# Mutations in a minibinder against a bacterial FAS1-like dehydratase domain-containing protein

The target is a bacterial FAS1-like dehydratase domain-containing protein.

Target sequence: MSAKGISKDLIGTKLDHYEFDVERGKIREFCQAIGETNPIYFDVEAAKKAGYEDTPAPPTYPTVIQFWGYPKIWQDMENMGVDTSRILHLKEKYTYLKPIYPGRVSSQGECINVTVGKMDTMTFKTTIKNAKGETIVEQEMSIFIRKPEA

Starting binder: GDEIWIGSYEADNGQRVLVIATLKEDGSFEIDFIYEDVDNLPDTKYRLSVFVMEDGNVVVIIEDEDGRELAVVTAVPQ

Structure prediction before any mutation:
Amino acid sequence: MSAKGISKDLIGTKLDHYEFDVERGKIREFCQAIGETNPIYFDVEAAKKAGYEDTPAPPTYPTVIQFWGYPKIWQDMENMGVDTSRILHLKEKYTYLKPIYPGRVSSQGECINVTVGKMDTMTFKTTIKNAKGETIVEQEMSIFIRKPEA
Amino acid sequence: GDEIWIGSYEADNGQRVLVIATLKEDGSFEIDFIYEDVDNLPDTKYRLSVFVMEDGNVVVIIEDEDGRELAVVTAVPQ
């Protein structure tokens, strides 16, 4: 078995658990940067009138959580033998079960699939939970991993 | 039905990469990257930021590992 090879034995490997604060100011800054003006992201009373508990994060915020709020994801992949310099994105999927509100969230990923052949692929599932321990988002990321040159 | 946006960009090896964003009927959101030649993949690792814009477009910002912007893909509704 290669010490650095991608193999199906990696299926089931859990990445490190981490916690991250979703900050109201960061949501505001993110929305302003992308031109989002819907008052539900800025004004608690507008959000409550629309049926939310607080100002929610916009739908694409989970990518911010995973890549900008947890800088160790690349290290976790390296520790399991993935050369992150050879990663290309193939697919991302977000399943939103509950809104993301300001407050503490937790995140943990797991390798759920590996294919090995002419092209290696991996799929990671990341579960994001709120402070009550409820799952709020499931994210799946599929990647190609380029083989080293001969 | 599903809401679909399509855009593309030219990767560092000259290959077109098609970017398809789909908002599924069940509320899940998917982004697929379609490479023209899977036997000759681009070299650059990418970071992605995805935005759903108020004008109805989906914008994907593609950066290298150093944070340099490589492409901004405007995917238009289908």

All structures and effects on binding described here are computed predictions, not measurements.

## Step 1: Ile31→Thr and Asp43→His

The predicted outcome of Ile31→Thr with Asp43→His is a large loss of binding. Originally, Ile31 in binder strand 3 pairs backbones with target Glu92, while the backbone of loop residue Asp43 hydrogen-bonds to target Arg146. The double mutant cannot be placed reliably, and neither mutation can be blamed alone. The starting sequence remains the working design.

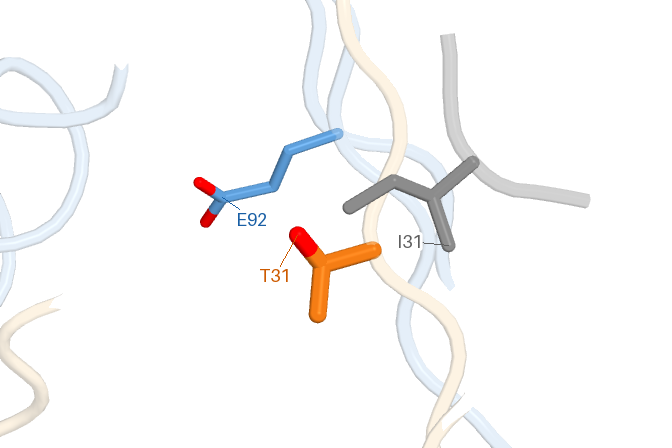
Ile31→Thr beside target Glu92, with the old side chain gray, the new one orange and the target blue. Each close-up shows one of several predicted models, with close polar atoms joined by dashes; the text counts only contacts that most of the models share.

## Step 2: Val38→Glu

Introduced into the working design, Val38→Glu produces essentially no change in predicted binding. This loop valine only grazes target Met119. Glutamate rests against it more fully, to no evident benefit, so valine stays.

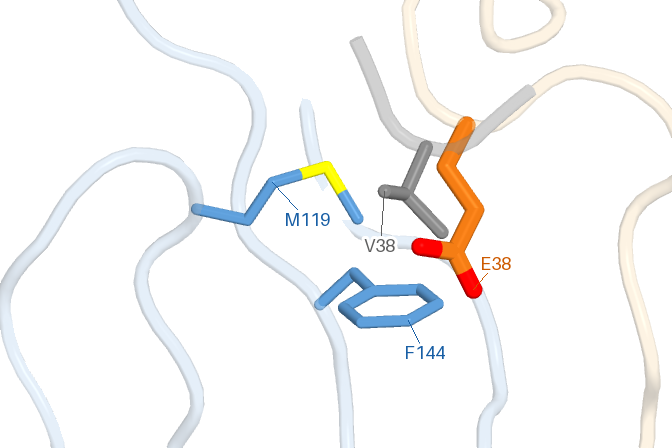
Val38→Glu with target Met119 and Phe144.

## Step 3: Val50→Ile

In modelled binding, the Val50→Ile variant is about unchanged. Both residues, in binder strand 4, touch target Thr60 and hydrogen-bond to it through their backbone. The larger isoleucine also reaches target Thr63, so there seems to be spare room, but the mutation is not kept.

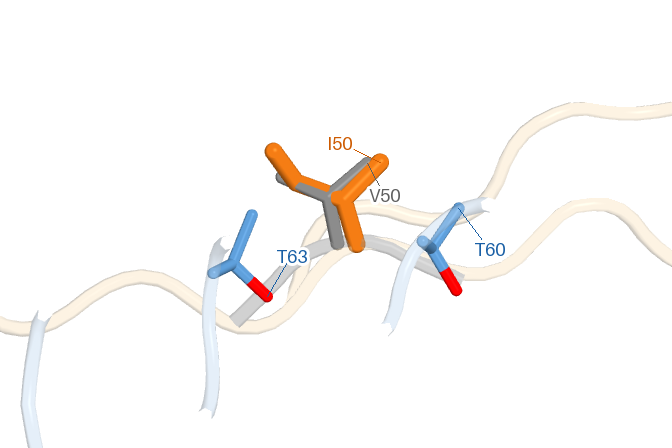
Val50→Ile with target Thr60 and Thr63.

## Step 4: Glu30→Gln

For Glu30→Gln, the computed result is weaker binding. Glu30, in binder strand 3, forms salt bridges with target Lys91 and Lys93. Glutamine has a similar shape but no charge, which probably explains the loss, although the variant's placement is too uncertain to inspect.

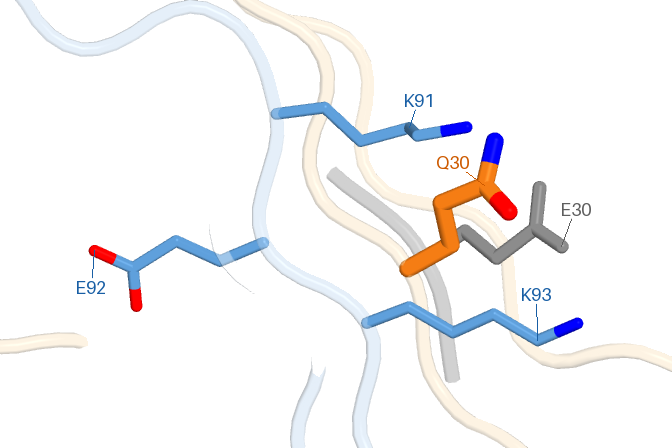
Glu30→Gln with target Lys91, Glu92 and Lys93.

## Step 5: Tyr46→Thr and Val52→Arg

Introduced together, Tyr46→Thr and Val52→Arg produce a large gain in predicted binding. In the binder loop, Tyr46 lay against target Leu88, its backbone bonded to target His89; threonine instead leans on that histidine. In strand 4, Val52 hardly reached target Thr60, whereas arginine extends along target Ile34, Gly35 and Glu36 and hydrogen-bonds to the Ile34 backbone.

Nearby contacts shift too, with binder Ser49 gaining a hydrogen bond to target Glu92. The credit cannot be divided, and both mutations enter the working design.

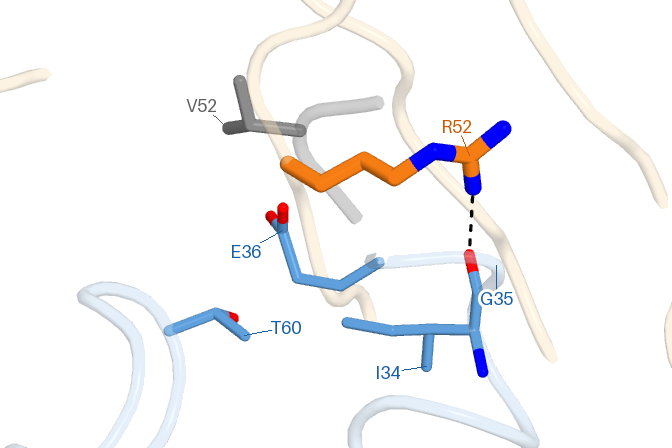
Val52→Arg with target Ile34, Gly35, Glu36 and Thr60.

## Step 6: Glu30→Gly

The Glu30→Gly variant is severely impaired in modelled binding. The binder's glutamate lies against target Lys91 and Lys93, here forming a salt bridge with the former. With glycine, no dependable complex emerges. It removes both charge and packing, and its flexibility may also loosen the strand.

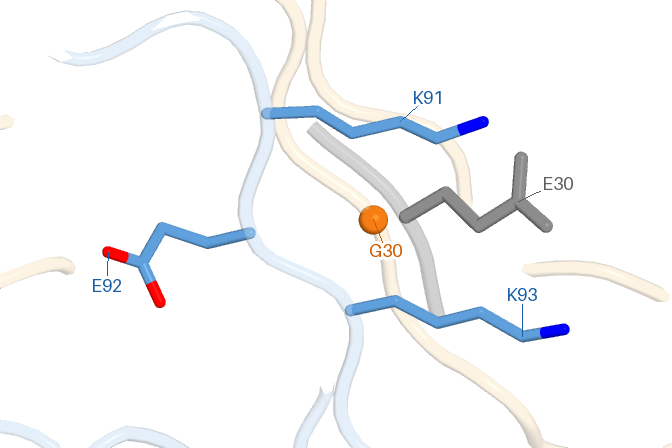
Glu30→Gly with target Lys91, Glu92 and Lys93.

## Step 7: Lys45→Ser

The effect of Lys45→Ser on predicted binding is an improvement. Serine retains the lysine's contact with target Ser85 and adds hydrogen bonds to the backbone of target Thr84 and Ile87. Binder Thr46 also begins pairing backbones with that isoleucine. A short polar side chain plausibly lets this loop settle closer, and the mutation is carried forward.

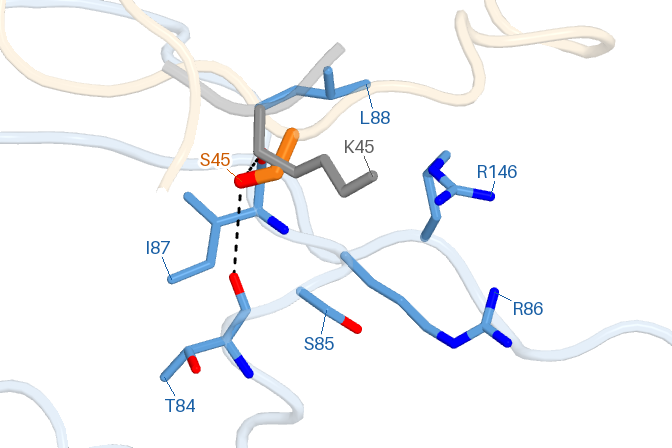
Lys45→Ser with target Thr84 through Leu88 and Arg146.

## Step 8: Leu41→Tyr

Placed in the working design, Leu41→Tyr makes no appreciable difference to computed binding. Either loop residue contacts target Leu88, Met119, Phe144 and Arg146. Leucine apparently covers this largely hydrophobic patch well enough, and it stays.

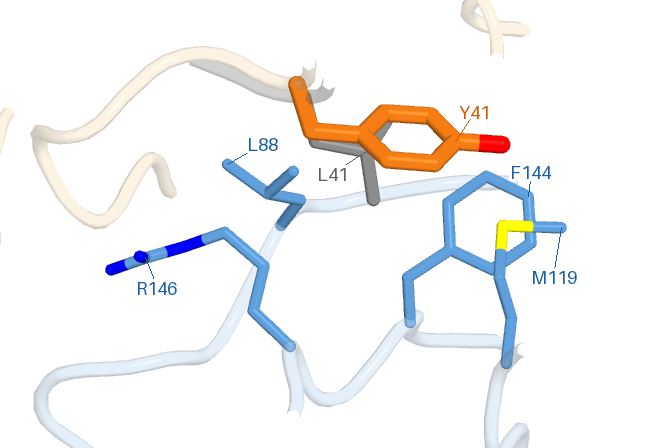
Leu41→Tyr with target Leu88, Met119, Phe144 and Arg146.

## Step 9: Phe29→Tyr

Binding of the Phe29→Tyr variant is predicted to be weaker. This strand 3 position keeps its backbone pairing with target Tyr94, so the contacts do not explain the cost of the added hydroxyl. Phenylalanine stays.

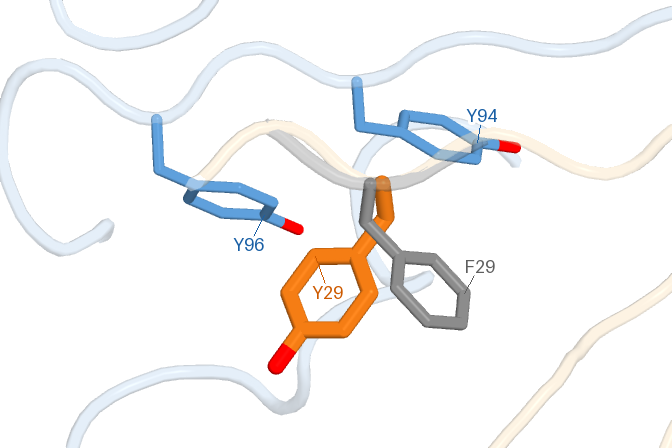
Phe29→Tyr with target Tyr94 and Tyr96.

## Step 10: Pro42→Tyr

The expected consequence of Pro42→Tyr is a loss of binding. The backbone hydrogen bond to target Arg146 survives, and tyrosine reaches target Glu149. Among other shifts, however, binder Tyr35 leaves target Phe144 and binder Asp39 loses its salt bridge to target Lys118. Proline's rigidity may help shape this loop, and it is retained.

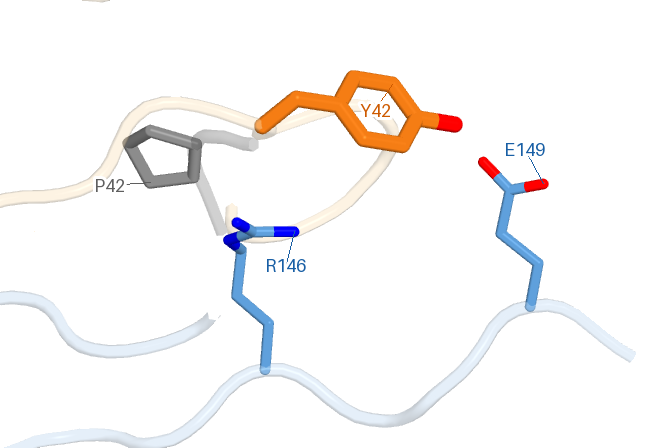
Pro42→Tyr with target Arg146 and Glu149, the old binder superimposed on the new pose.

## Step 11: Glu63→Tyr

Added to the working design, Glu63→Tyr produces a gain in modelled binding and is kept. The glutamate, in binder strand 5, had no consistent target contact, and tyrosine merely brushes target Ile34. The benefit may be indirect: binder Thr46 and Ser49 now engage target His89, and binder Phe29 rests on target Tyr94. Other contacts disappear, though, so the cause is unclear.

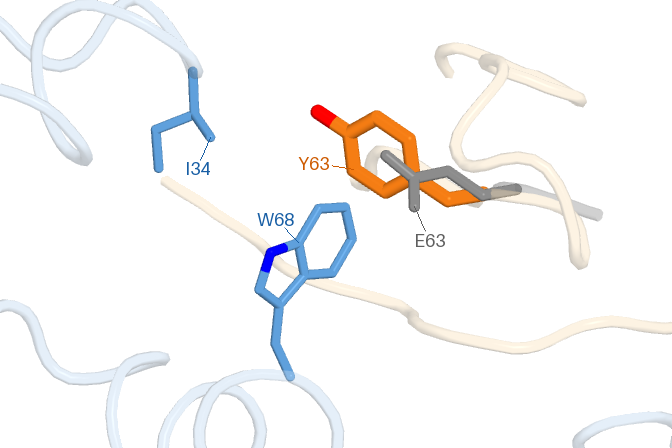
Glu63→Tyr with target Ile34 and Trp68.

## Step 12: Arg52→Ser

As for predicted binding, the Arg52→Ser variant is roughly unchanged. Serine gives up the hydrogen bond to target Ile34 and only skims that residue and Glu36, while binder Leu48 picks up target Phe67. Arginine stays, but its extensive contacts look dispensable here, a caution against crediting it with the gain in step 5.

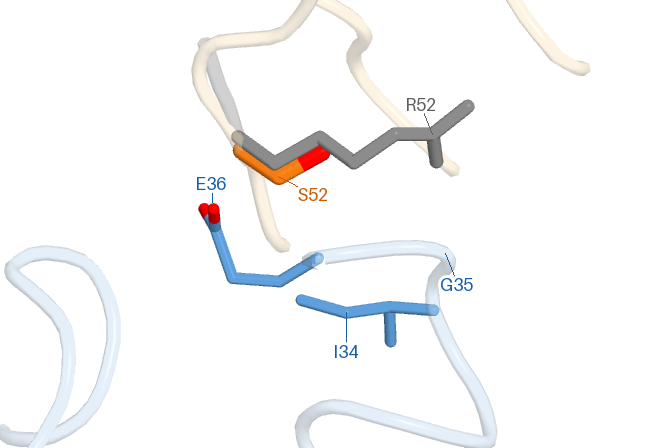
Arg52→Ser with target Ile34, Gly35 and Glu36.

## Step 13: Phe33→Pro

The computed outcome of Phe33→Pro is a steep drop in binding. Phe33, in binder strand 3, lies against target His89 and Leu90 and pairs with the latter's backbone. Proline lacks both the aromatic ring and an amide hydrogen, so it probably disrupts packing and strand pairing together. The variant finds no convincing position on the target.

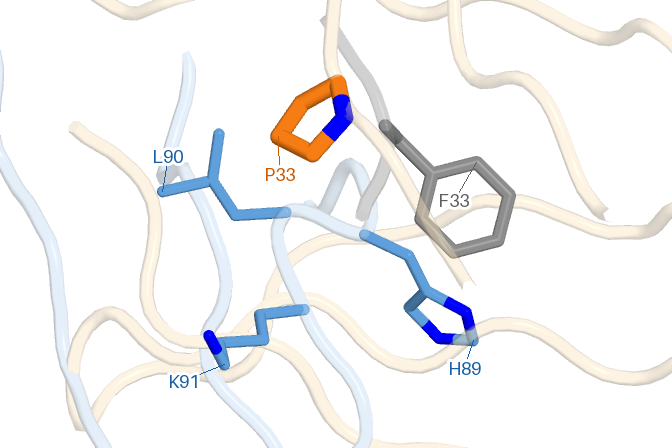
Phe33→Pro overlaid on the earlier pose, with target His89, Leu90 and Lys91.

## Step 14: Ile31→Trp

In the working design, Ile31→Trp causes a large loss of predicted binding. The isoleucine meets target Glu92 through backbone pairing, and the mutant has no reliable docking arrangement. A bulky indole may crowd its neighbours and distort the binder strand.

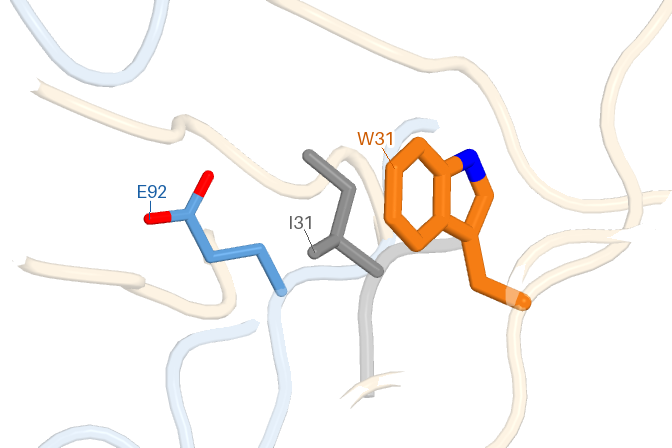
Ile31→Trp overlaid on the earlier pose, with target Glu92.

## Step 15: Val50→His

The Val50→His variant is impaired in computed binding. Valine touches target Phe30 and Thr60; histidine keeps both, adds target Ile34 and Thr63, and hydrogen-bonds to Thr60. Burying a polar ring in this fairly hydrophobic site may cost more than those contacts return, which would fit the earlier tolerance of isoleucine. Valine stays.

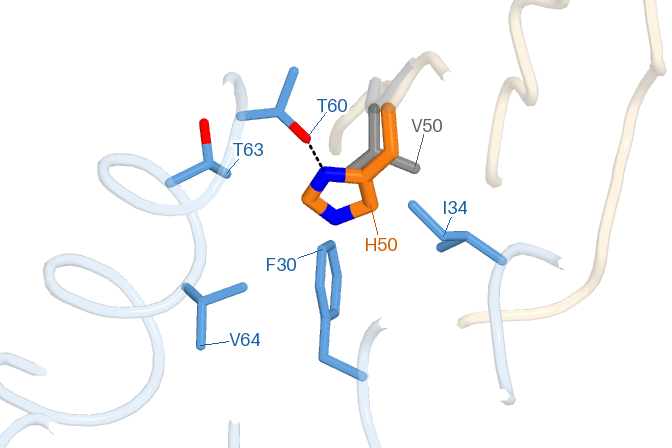
Val50→His with target Phe30, Ile34, Thr60, Thr63 and Val64.

## Step 16: Phe29→Ser

For Phe29→Ser, the prediction is reduced binding. Backbone pairing with target Tyr94 persists, but both this position and binder Phe51 lose their packing against it. Since tyrosine also fares worse, the position seems to prefer a large, wholly nonpolar side chain.

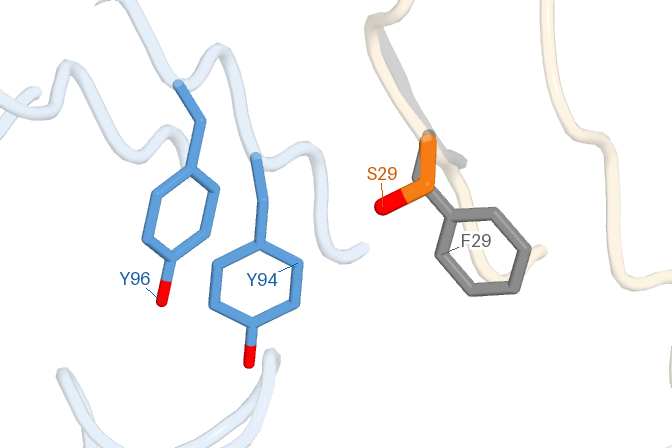
Phe29→Ser with target Tyr94 and Tyr96.

## Step 17: Ala75→Leu

Introduced into the working design, Ala75→Leu leaves expected binding much as it was. Neither residue at this strand 6 position makes lasting contact with the target, and alanine is retained.

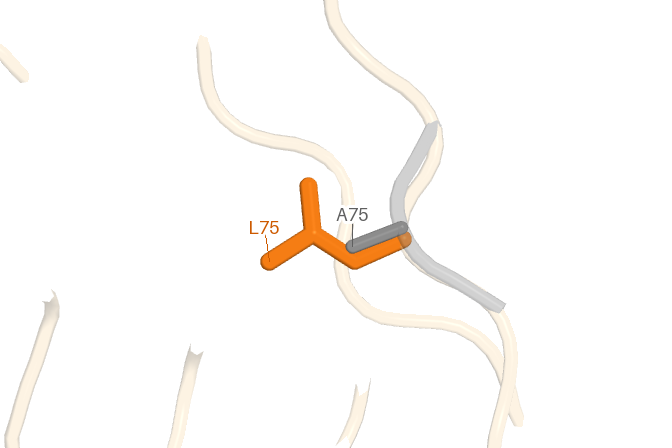
Ala75→Leu, with no target residue near enough to draw.

## Step 18: Ile31→Leu

In modelled binding, the Ile31→Leu variant is about level with the working design and is not adopted. Leucine preserves backbone pairing with target Glu92 and adds some packing against it. Set beside tryptophan, this suggests that a medium-sized aliphatic residue suits the position.

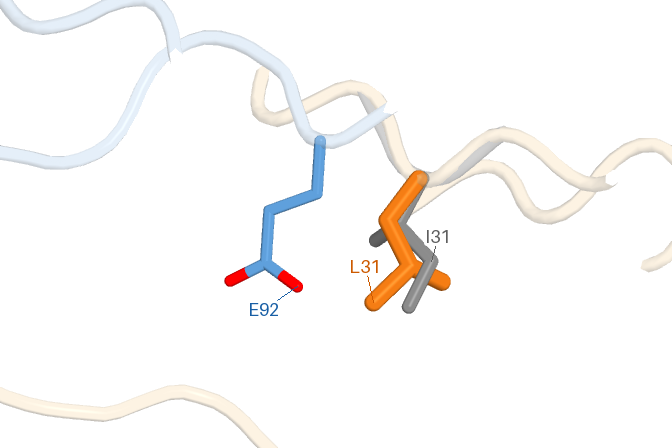
Ile31→Leu with target Glu92.

## The design with Lys45→Ser, Tyr46→Thr, Val52→Arg and Glu63→Tyr

The best design overall is the one from step 11. It is predicted to bind far better than the start, with a confidently modelled interface.

Final sequence: GDEIWIGSYEADNGQRVLVIATLKEDGSFEIDFIYEDVDNLPDTSTRLSVFRMEDGNVVVIIYDEDGRELAVVTAVPQ

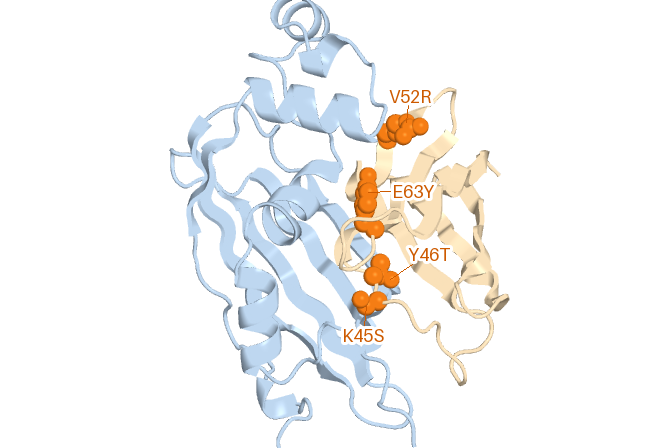
The final complex, with the target pale blue, the binder pale orange and side chains that differ from the start as orange spheres.

## What this target wants from a binder

The predictions favor a binder strand whose positions 29, 31 and 33 pair with the backbone of target Tyr94, Glu92 and Leu90. Along it, they prefer phenylalanine at 29, isoleucine or leucine at 31, and an acidic residue at 30 facing target Lys91 and Lys93. Phenylalanine serves at 33, though only proline is compared with it.

In the following binder loop, they favor leucine or tyrosine at 41, proline at 42 and a small hydrogen-bonding residue at 45. Binder position 50 suits valine or isoleucine, against target Thr60, and 63 does better with tyrosine than glutamate. Binder Thr46 and Arg52 are favored as a pair, although serine can stand in at 52.

The models argue against removing the charge at binder position 30, putting glycine at 30, tryptophan at 31 or proline at 33, and placing histidine at 50. Extra contacts alone are a poor guide to better predicted binding.